# Antibody Fv designs against the PKS1 carrier domain

The target was the carrier domain of the non-reducing polyketide synthase PKS1 from Zymoseptoria tritici.

Target sequence: SDDVGDVSIARHIIAQEMGVDISEVTDDAELAEMGMDSLMSLTILGELREKTGIDLPGTFLMTNPTLVDIENALGMRP

Starting Fv, numbered sequentially along each chain: VH: EVQLVESGGGVVQPGRSLRLSCAASGFTVSSSYMHWVRQAPGRGLEWVAVIEKGRNIKHYVDSVKGRFTISRDNSKNTLYLQMNSLRAEDTAVYFCASLIANFPAGITYWGQGTLVTVSS VL: DIQMTQSPSSLSASVGDRVTITCRASQSKYFLLNWYQQKPGKAPNLLIFAASNLQSGVPSRFSGSGSGTEFTLTISSLQPEDFAAYYCLQLTSSVSTFGQGTRLEIK

Modelled complex:
Amino acid sequence: SDDVGDVSIARHIIAQEMGVDISEVTDDAELAEMGMDSLMSLTILGELREKTGIDLPGTFLMTNPTLVDIENALGMRP
Amino acid sequence: EVQLVESGGGVVQPGRSLRLSCAASGFTVSSSYMHWVRQAPGRGLEWVAVIEKGRNIKHYVDSVKGRFTISRDNSKNTLYLQMNSLRAEDTAVYFCASLIANFPAGITYWGQGTLVTVSS
Amino acid sequence: DIQMTQSPSSLSASVGDRVTITCRASQSKYFLLNWYQQKPGKAPNLLIFAASNLQSGVPSRFSGSGSGTEFTLTISSLQPEDFAAYYCLQLTSSVSTFGQGTRLEIK
Repeated sequence: SDDVGDVSIARHIIAQEMGVDISEVTDDAELAEMGMDSLMSLTILGELREKTGIDLPGTFLMTNPTLVDIENALGMRP
Repeated sequence: EVQLVESGGGVVQPGRSLRLSCAASGFTVSSSYMHWVRQAPGRGLEWVAVIEKGRNIKHYVDSVKGRFTISRDNSKNTLYLQMNSLRAEDTAVYFCASLIANFPAGITYWGQGTLVTVSS
Repeated sequence: DIQMTQSPSSLSASVGDRVTITCRASQSKYFLLNWYQQKPGKAPNLLIFAASNLQSGVPSRFSGSGSGTEFTLTISSLQPEDFAAYYCLQLTSSVSTFGQGTRLEIK
């Protein structure tokens, strides 16, 4: 569990923009079931680019990737 | 038929508060991105705030952050803007607006606006 | 942090002219670009959504194009009723930003 210490900036951004508690943004989280829509996904991708400098495809989050997949794509894998 | 009707505008002194209301019909406010947009007399449009569909996610333009609060009452199908610590530069017509079409539509429906004048 | 620069700020043209209005974003992609028309004393009206899609009920003389950081609204044959202000909107699920606007005057 990463409930207190070392949660990636990607998970923080996702939690903030989706309005969910950071504890829900787990390795197994299903972003589509948590309320992700296409506009929200674009907004999250923009914030991720601002923080990491990495451009992901505009459809990336709508493919329902795992949080681990997202972190790997951003070079954040521990 | 979709309709948005704003109310609560008026003339107030700087430092005072006002609460704007936007009564919606023809759709459910909780299932829409609901926005406030303002326009100072003779000026352009300025986006002010959004509350997201289905969740209590809120965002504001920097100039109103900490002073204005967007909210909704789902039982009354009504959007609110609580405006505290009003300044002369907040003088504007305030529009309620919604994005209820299937994504990726734009902000589609607008009220007729309510005037807020902040002057001594 | 995204800024929108709209040009020109005002424009005069004759009926039948082709008119072009431009918006430039400070950053590319990850937003939707919409165009609005506003007549005096009225609420804005959506013309174009997602850069190039014509809103239902909007005359076909209006069109949108562009991608990345440069976006264009075109009126192919200007009509007297097109006298209005025009705005682009950079739409996100969080902070959104209007361009400064273009006042179109018909000669």

All structures and outcomes here were computed rather than measured, with each change judged by how a predicted complex rated at its interface.

## Design 1

VH F103H with VL S94G ranked about the same as the start, which remained the working design. In CDR-H3, F103 had rested against target S38, while in CDR-L3, S94 had only grazed target E17 and T43. Neither new residue kept a steady contact, suggesting that the old ones contributed little in this pose.

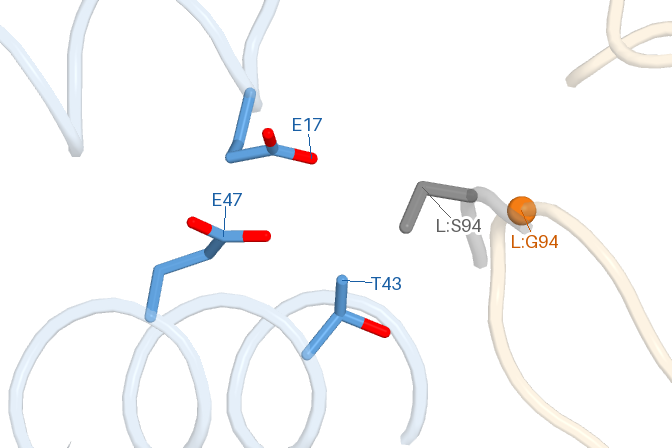
VL S94G near target E17, T43 and E47, with the old side chain gray, the new one orange and target residues blue. The close-ups each come from a single predicted structure, whose polar contacts are dashed; the text follows the consensus of the predictions, so the two can differ.

## Design 2

VH R55F, in CDR-H2, weakened the modelled interaction and was dropped. The arginine had hydrogen-bonded to the backbone of target M34, which a phenyl ring cannot do. The variant had no reliable pose, so blaming that lost bond is an inference.

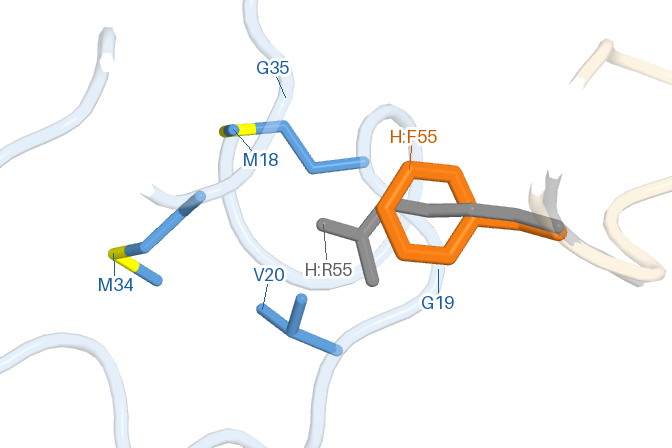
VH R55F laid onto the earlier pose, near target M18, G19, M34 and G35.

## Design 3

The combination of VH Y33S, R55E and L99I with VL S28N ranked far worse and was discarded. In CDR-H1, Y33 had hydrogen-bonded to target D37 and lain against D37 and L39, a reach that serine lacks. VH R55 had bonded to the target M34 backbone, VH L99 had brushed target L39, and the VL S28 backbone had bonded to target R49. Without a dependable pose, no single replacement could be blamed.

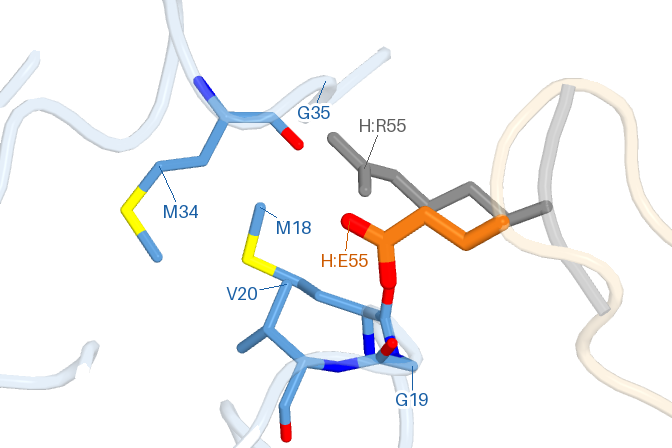
VH R55E laid onto the earlier pose, beside target M18, G19, M34 and G35.

## Design 4

VH S31D and I107T, together with VL K29G and S93Q, were predicted to boost binding, and all four entered the working design. Neither VH position touched the target steadily, before or after. In CDR-L3, Q93 kept serine's packing on target L39 and a hydrogen bond to T43, but lost the contact with M40 and its own backbone bond to T43. VL S28 also lost its bond to target R49.

VL K29 had skimmed target R49, D55 and L56, whereas glycine only skimmed R49. Removing a positive charge near that arginine may have helped, but the contacts did not clearly explain the gain.

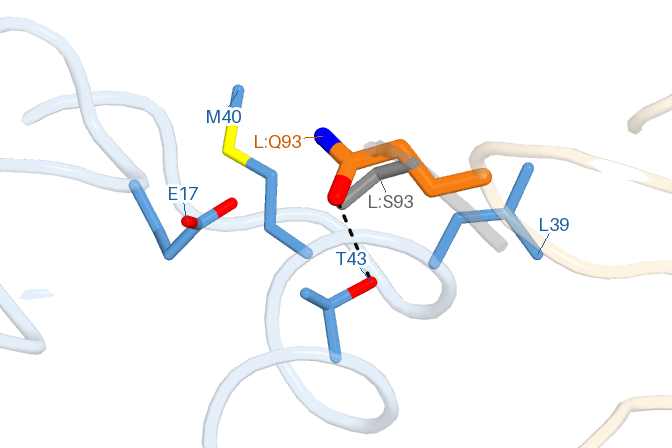
VL S93Q among target E17, L39, M40 and T43.

## Design 5

With VH F103Y and G106A, the modelled interaction got stronger, and both were carried forward. F103 had by now only brushed target M62, whereas tyrosine packed against T59 and M62. An aromatic ring suits methionine's flexible, nonpolar side chain. VH position 106 stayed clear of the target, though alanine may have stiffened CDR-H3, so the credit could not be divided.

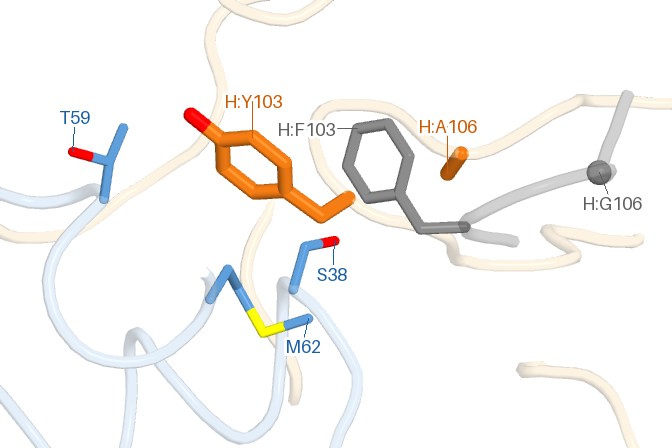
VH F103Y and G106A near target S38, T59 and M62, with the old binder laid onto the new pose.

## Design 6

VH S30R, Y103F and P104N plus VL Q93S were expected to reduce affinity and were not kept. VH F103 spread across target M36, D37, S38, S41, L61 and M62, while VH positions 30 and 104 remained out of contact. VL S93 still bonded to target T43 but lacked glutamine's packing on L39. That loss, or a looser CDR-H3 without proline, may have been the cost.

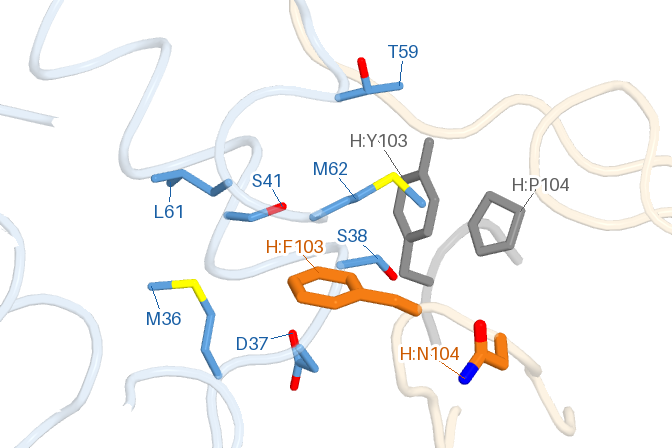
VH Y103F and P104N, with target M36, D37, S38, S41, L61 and M62.

## Design 7

VL T92W, in CDR-L3, was predicted to diminish binding sharply and was rejected. Threonine had made only glancing contact with target L39, and the variant could not be placed with confidence. The bulky indole probably did not fit beside this target helix.

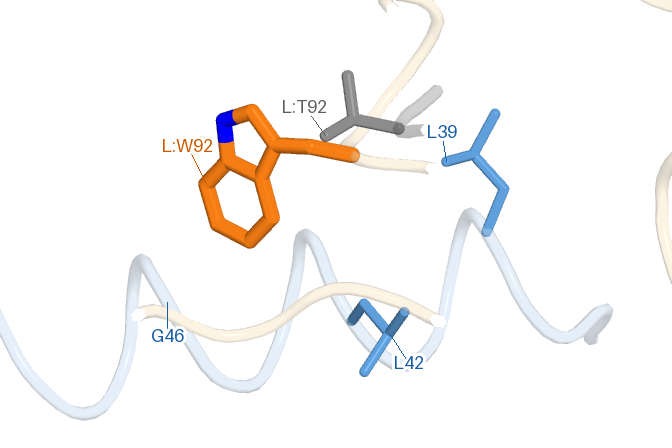
VL T92W next to target L39, L42 and G46.

## Design 8

VH Y33G and Y103L with VL F31Y and T92I ranked much worse, leaving the working design unchanged. No trustworthy pose emerged. Glycine removed the VH ring that had engaged target D37 and L39, and leucine replaced the one on T59 and M62. VL F31 and T92 had only brushed target L42 and L39, respectively, making the VH replacements the likelier causes.

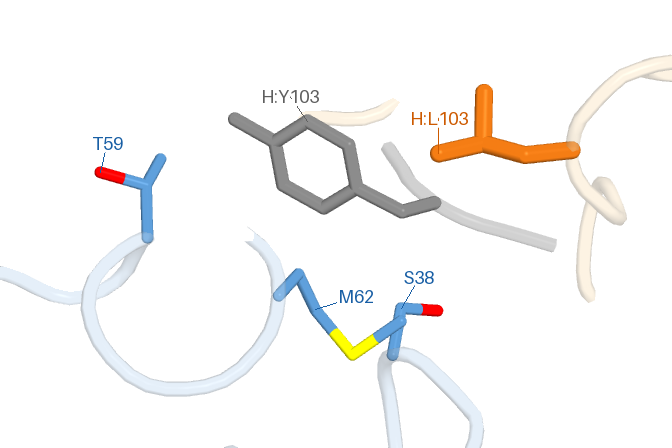
VH Y103L laid onto the earlier pose, near target S38, T59 and M62.

## Design 9

VH L99I, this time alone, was expected to enhance affinity and joined the working design. Neither side chain made steady target contact, so the contacts did not explain the result. Isoleucine branches closer to the backbone and may have adjusted the base of CDR-H3. The same replacement had been part of design 3, a reminder that a group's outcome need not apply to each member.

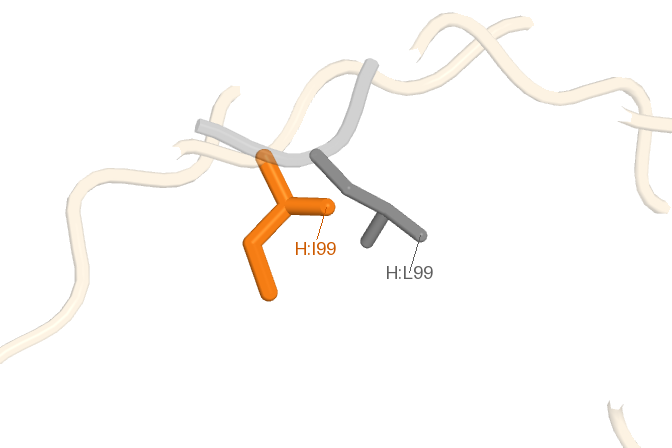
VH L99I, with no target residue close enough to be drawn.

## Design 10

VH S30R and Y103F were predicted to be harmless but brought no gain, so neither was adopted. Position 30 again stayed off the target. Y103 had packed on target M62 and bonded through its backbone to S38; phenylalanine instead packed on A32, M36, D37, S38, S41 and M62. The VH N102 backbone took up a bond to S38, while VH R55 lost one to the target E17 backbone. The tyrosine hydroxyl thus seemed dispensable, and broader packing was no improvement.

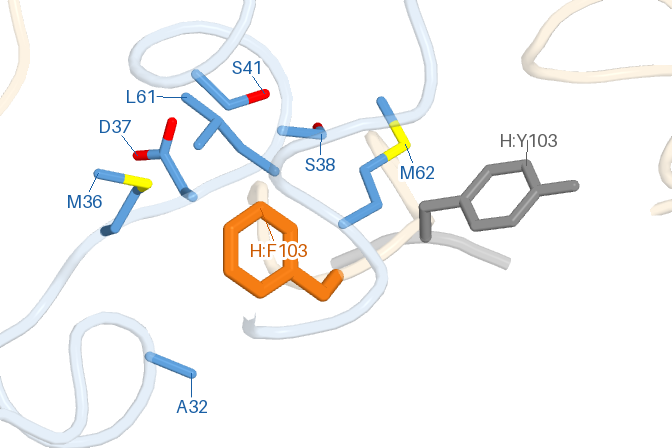
VH Y103F among target A32, M36, D37, S38, S41 and M62.

## Design 11

The modelled interaction became far weaker with VH Y33V, R55L and N102F plus VL L91I, and the set was abandoned. VH Y33 had bonded to target D37, and R55 now formed a salt bridge and a hydrogen bond with target E17. Valine and leucine can supply neither. VH N102 had grazed target M36, D37 and S38, and VL L91 had packed on L39. The pose was too uncertain to separate these effects.

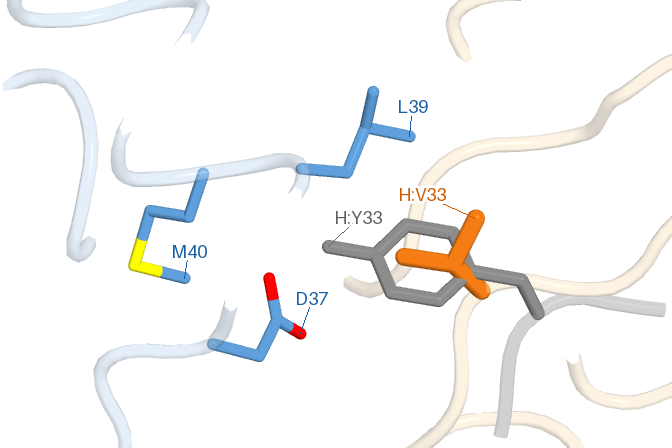
VH Y33V beside target D37, L39 and M40.

## Design 12

VH R55D was predicted to be harmful and was not retained. Aspartate made no steady contact, giving up the salt bridge to target E17 and the bond to its backbone. VL Q93 also lost its hydrogen bond to E17. VH Y103 gained contacts with target M36 and L61, but these apparently did not compensate. A short, acidic side chain is a poor partner for glutamate.

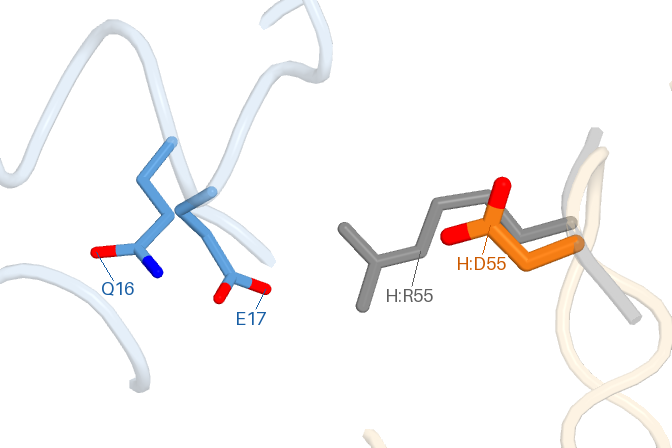
VH R55D near target Q16 and E17.

## Design 13

VH Y103R with VL F31Q ranked far worse and was set aside. Arginine packed on target A32 and M62 and bonded to the M62 backbone, but the bond to S38 disappeared. VL Q31, like phenylalanine, only skimmed target L42, while VL Q93 gained packing on M40 and lost its bond to E17. A charge may suit the M62 patch poorly, though losing the VL ring could also have mattered.

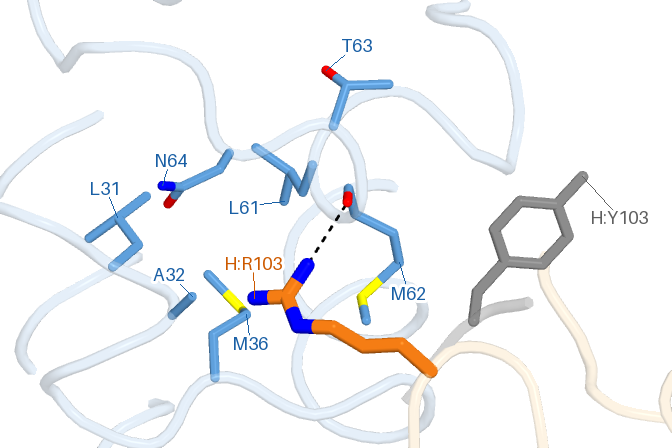
VH Y103R with target A32, M36, L61 and M62.

## Design 14

VH R55M and VL F31Y were predicted to diminish binding, so the working design stood. Methionine is long but uncharged, and it merely brushed target E17 and G19. VL Q93 again lost its bond to E17, while VL position 31 kept its light touch on target L42. Length alone did not seem to substitute for arginine's charge and hydrogen-bond donors.

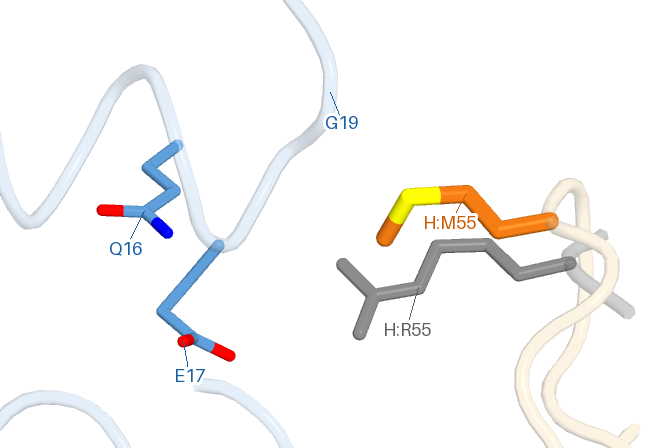
VH R55M near target Q16, E17 and G19.

## Design 15

VH Y33I made the modelled interaction much weaker and was discarded. Isoleucine lost the hydrogen bond and packing on target D37 and only grazed L39. Although VH A106 gained contact with L39, VL L91 lost it, and both VH R55 and VL Q93 lost hydrogen bonds to target E17. This lone replacement suggested that the tyrosine held the wider interface in register.

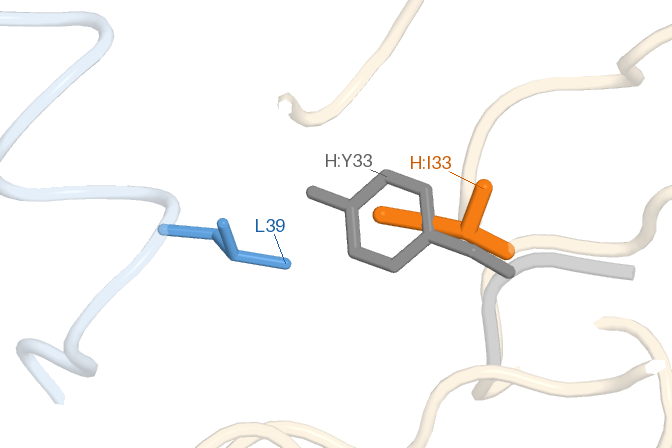
VH Y33I beside target L39, with the old binder laid onto the new pose.

## Design 16

VL T92F ranked worse and was not carried forward. Where threonine had brushed target L39, phenylalanine packed on T43, but the neighboring VL Q93 lost its bond to target E17. As with tryptophan, a large ring here probably disturbed the fit of CDR-L3.

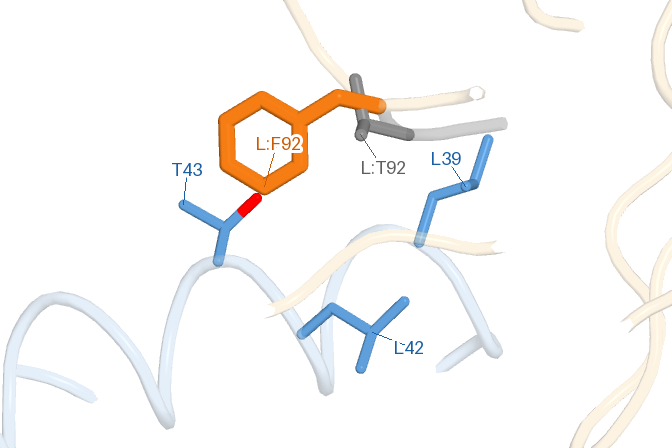
VL T92F near target L39, L42 and T43.

## Design 17

VH Y33D with VL F31W, L32P and T92F was expected to reduce affinity greatly and was rejected. The model found no convincing pose. Aspartate would put a like charge near target D37, and proline removed the CDR-L1 leucine that had packed on target L39 and L42. VL positions 31 and 92, both light contacts before, grew bulkier. Any of these could have contributed.

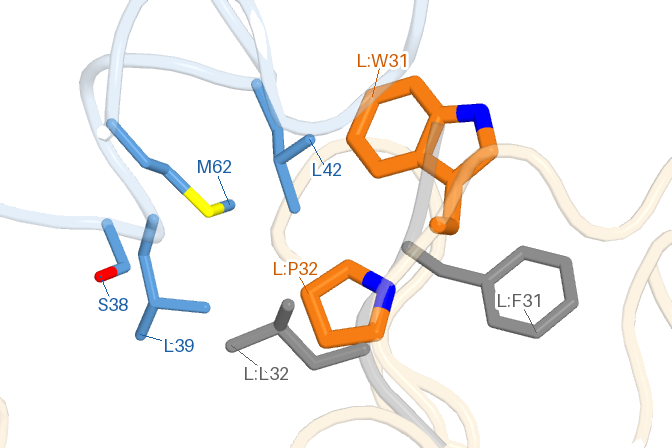
VL L32P and F31W laid onto the earlier pose, near target S38, L39, L42 and M62.

## The final design

Design 9 was the overall best, ranking far better than the start, with a confidently predicted interface. It carried VH S31D, L99I, F103Y, G106A and I107T, and VL K29G and S93Q.

Final sequences: VH: EVQLVESGGGVVQPGRSLRLSCAASGFTVSDSYMHWVRQAPGRGLEWVAVIEKGRNIKHYVDSVKGRFTISRDNSKNTLYLQMNSLRAEDTAVYFCASIIANYPAATTYWGQGTLVTVSS VL: DIQMTQSPSSLSASVGDRVTITCRASQSGYFLLNWYQQKPGKAPNLLIFAASNLQSGVPSRFSGSGSGTEFTLTISSLQPEDFAAYYCLQLTQSVSTFGQGTRLEIK

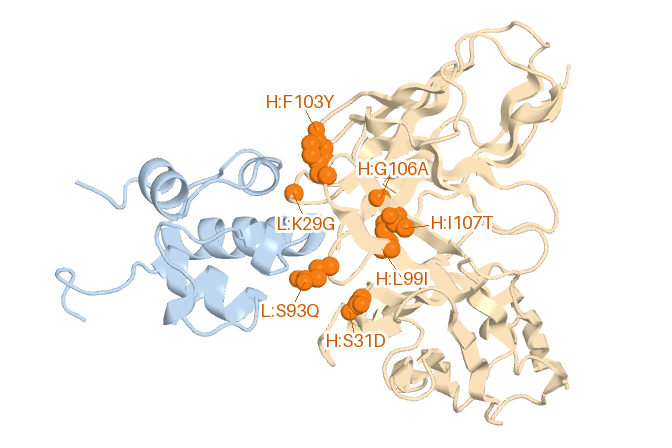
The final complex, with the target pale blue, the binder pale orange and side chains that differ from the start as orange spheres.

## What this target wants

The predictions favor tyrosine at VH 33, bonding to target D37 and covering L39, and arginine at VH 55, paired with target E17. VH K53 adds a salt bridge to D37, and the CDR-H3 backbone bonds to target S38. At VH 103, they favor tyrosine or phenylalanine against target M62, with isoleucine at VH 99 helping indirectly.

In VL, the models place L32 and L91 on target L39, Y30 along the helix from L42 to R49, and Q93 in hydrogen bonds with E17 and T43, although none was tested alone.

The predictions argue against replacing VH Y33 with a small or aliphatic residue, removing the positive charge at VH 55, or putting a large ring at VL 92. Extra contacts gained at the expense of the bonds to target D37 and E17 were not favored.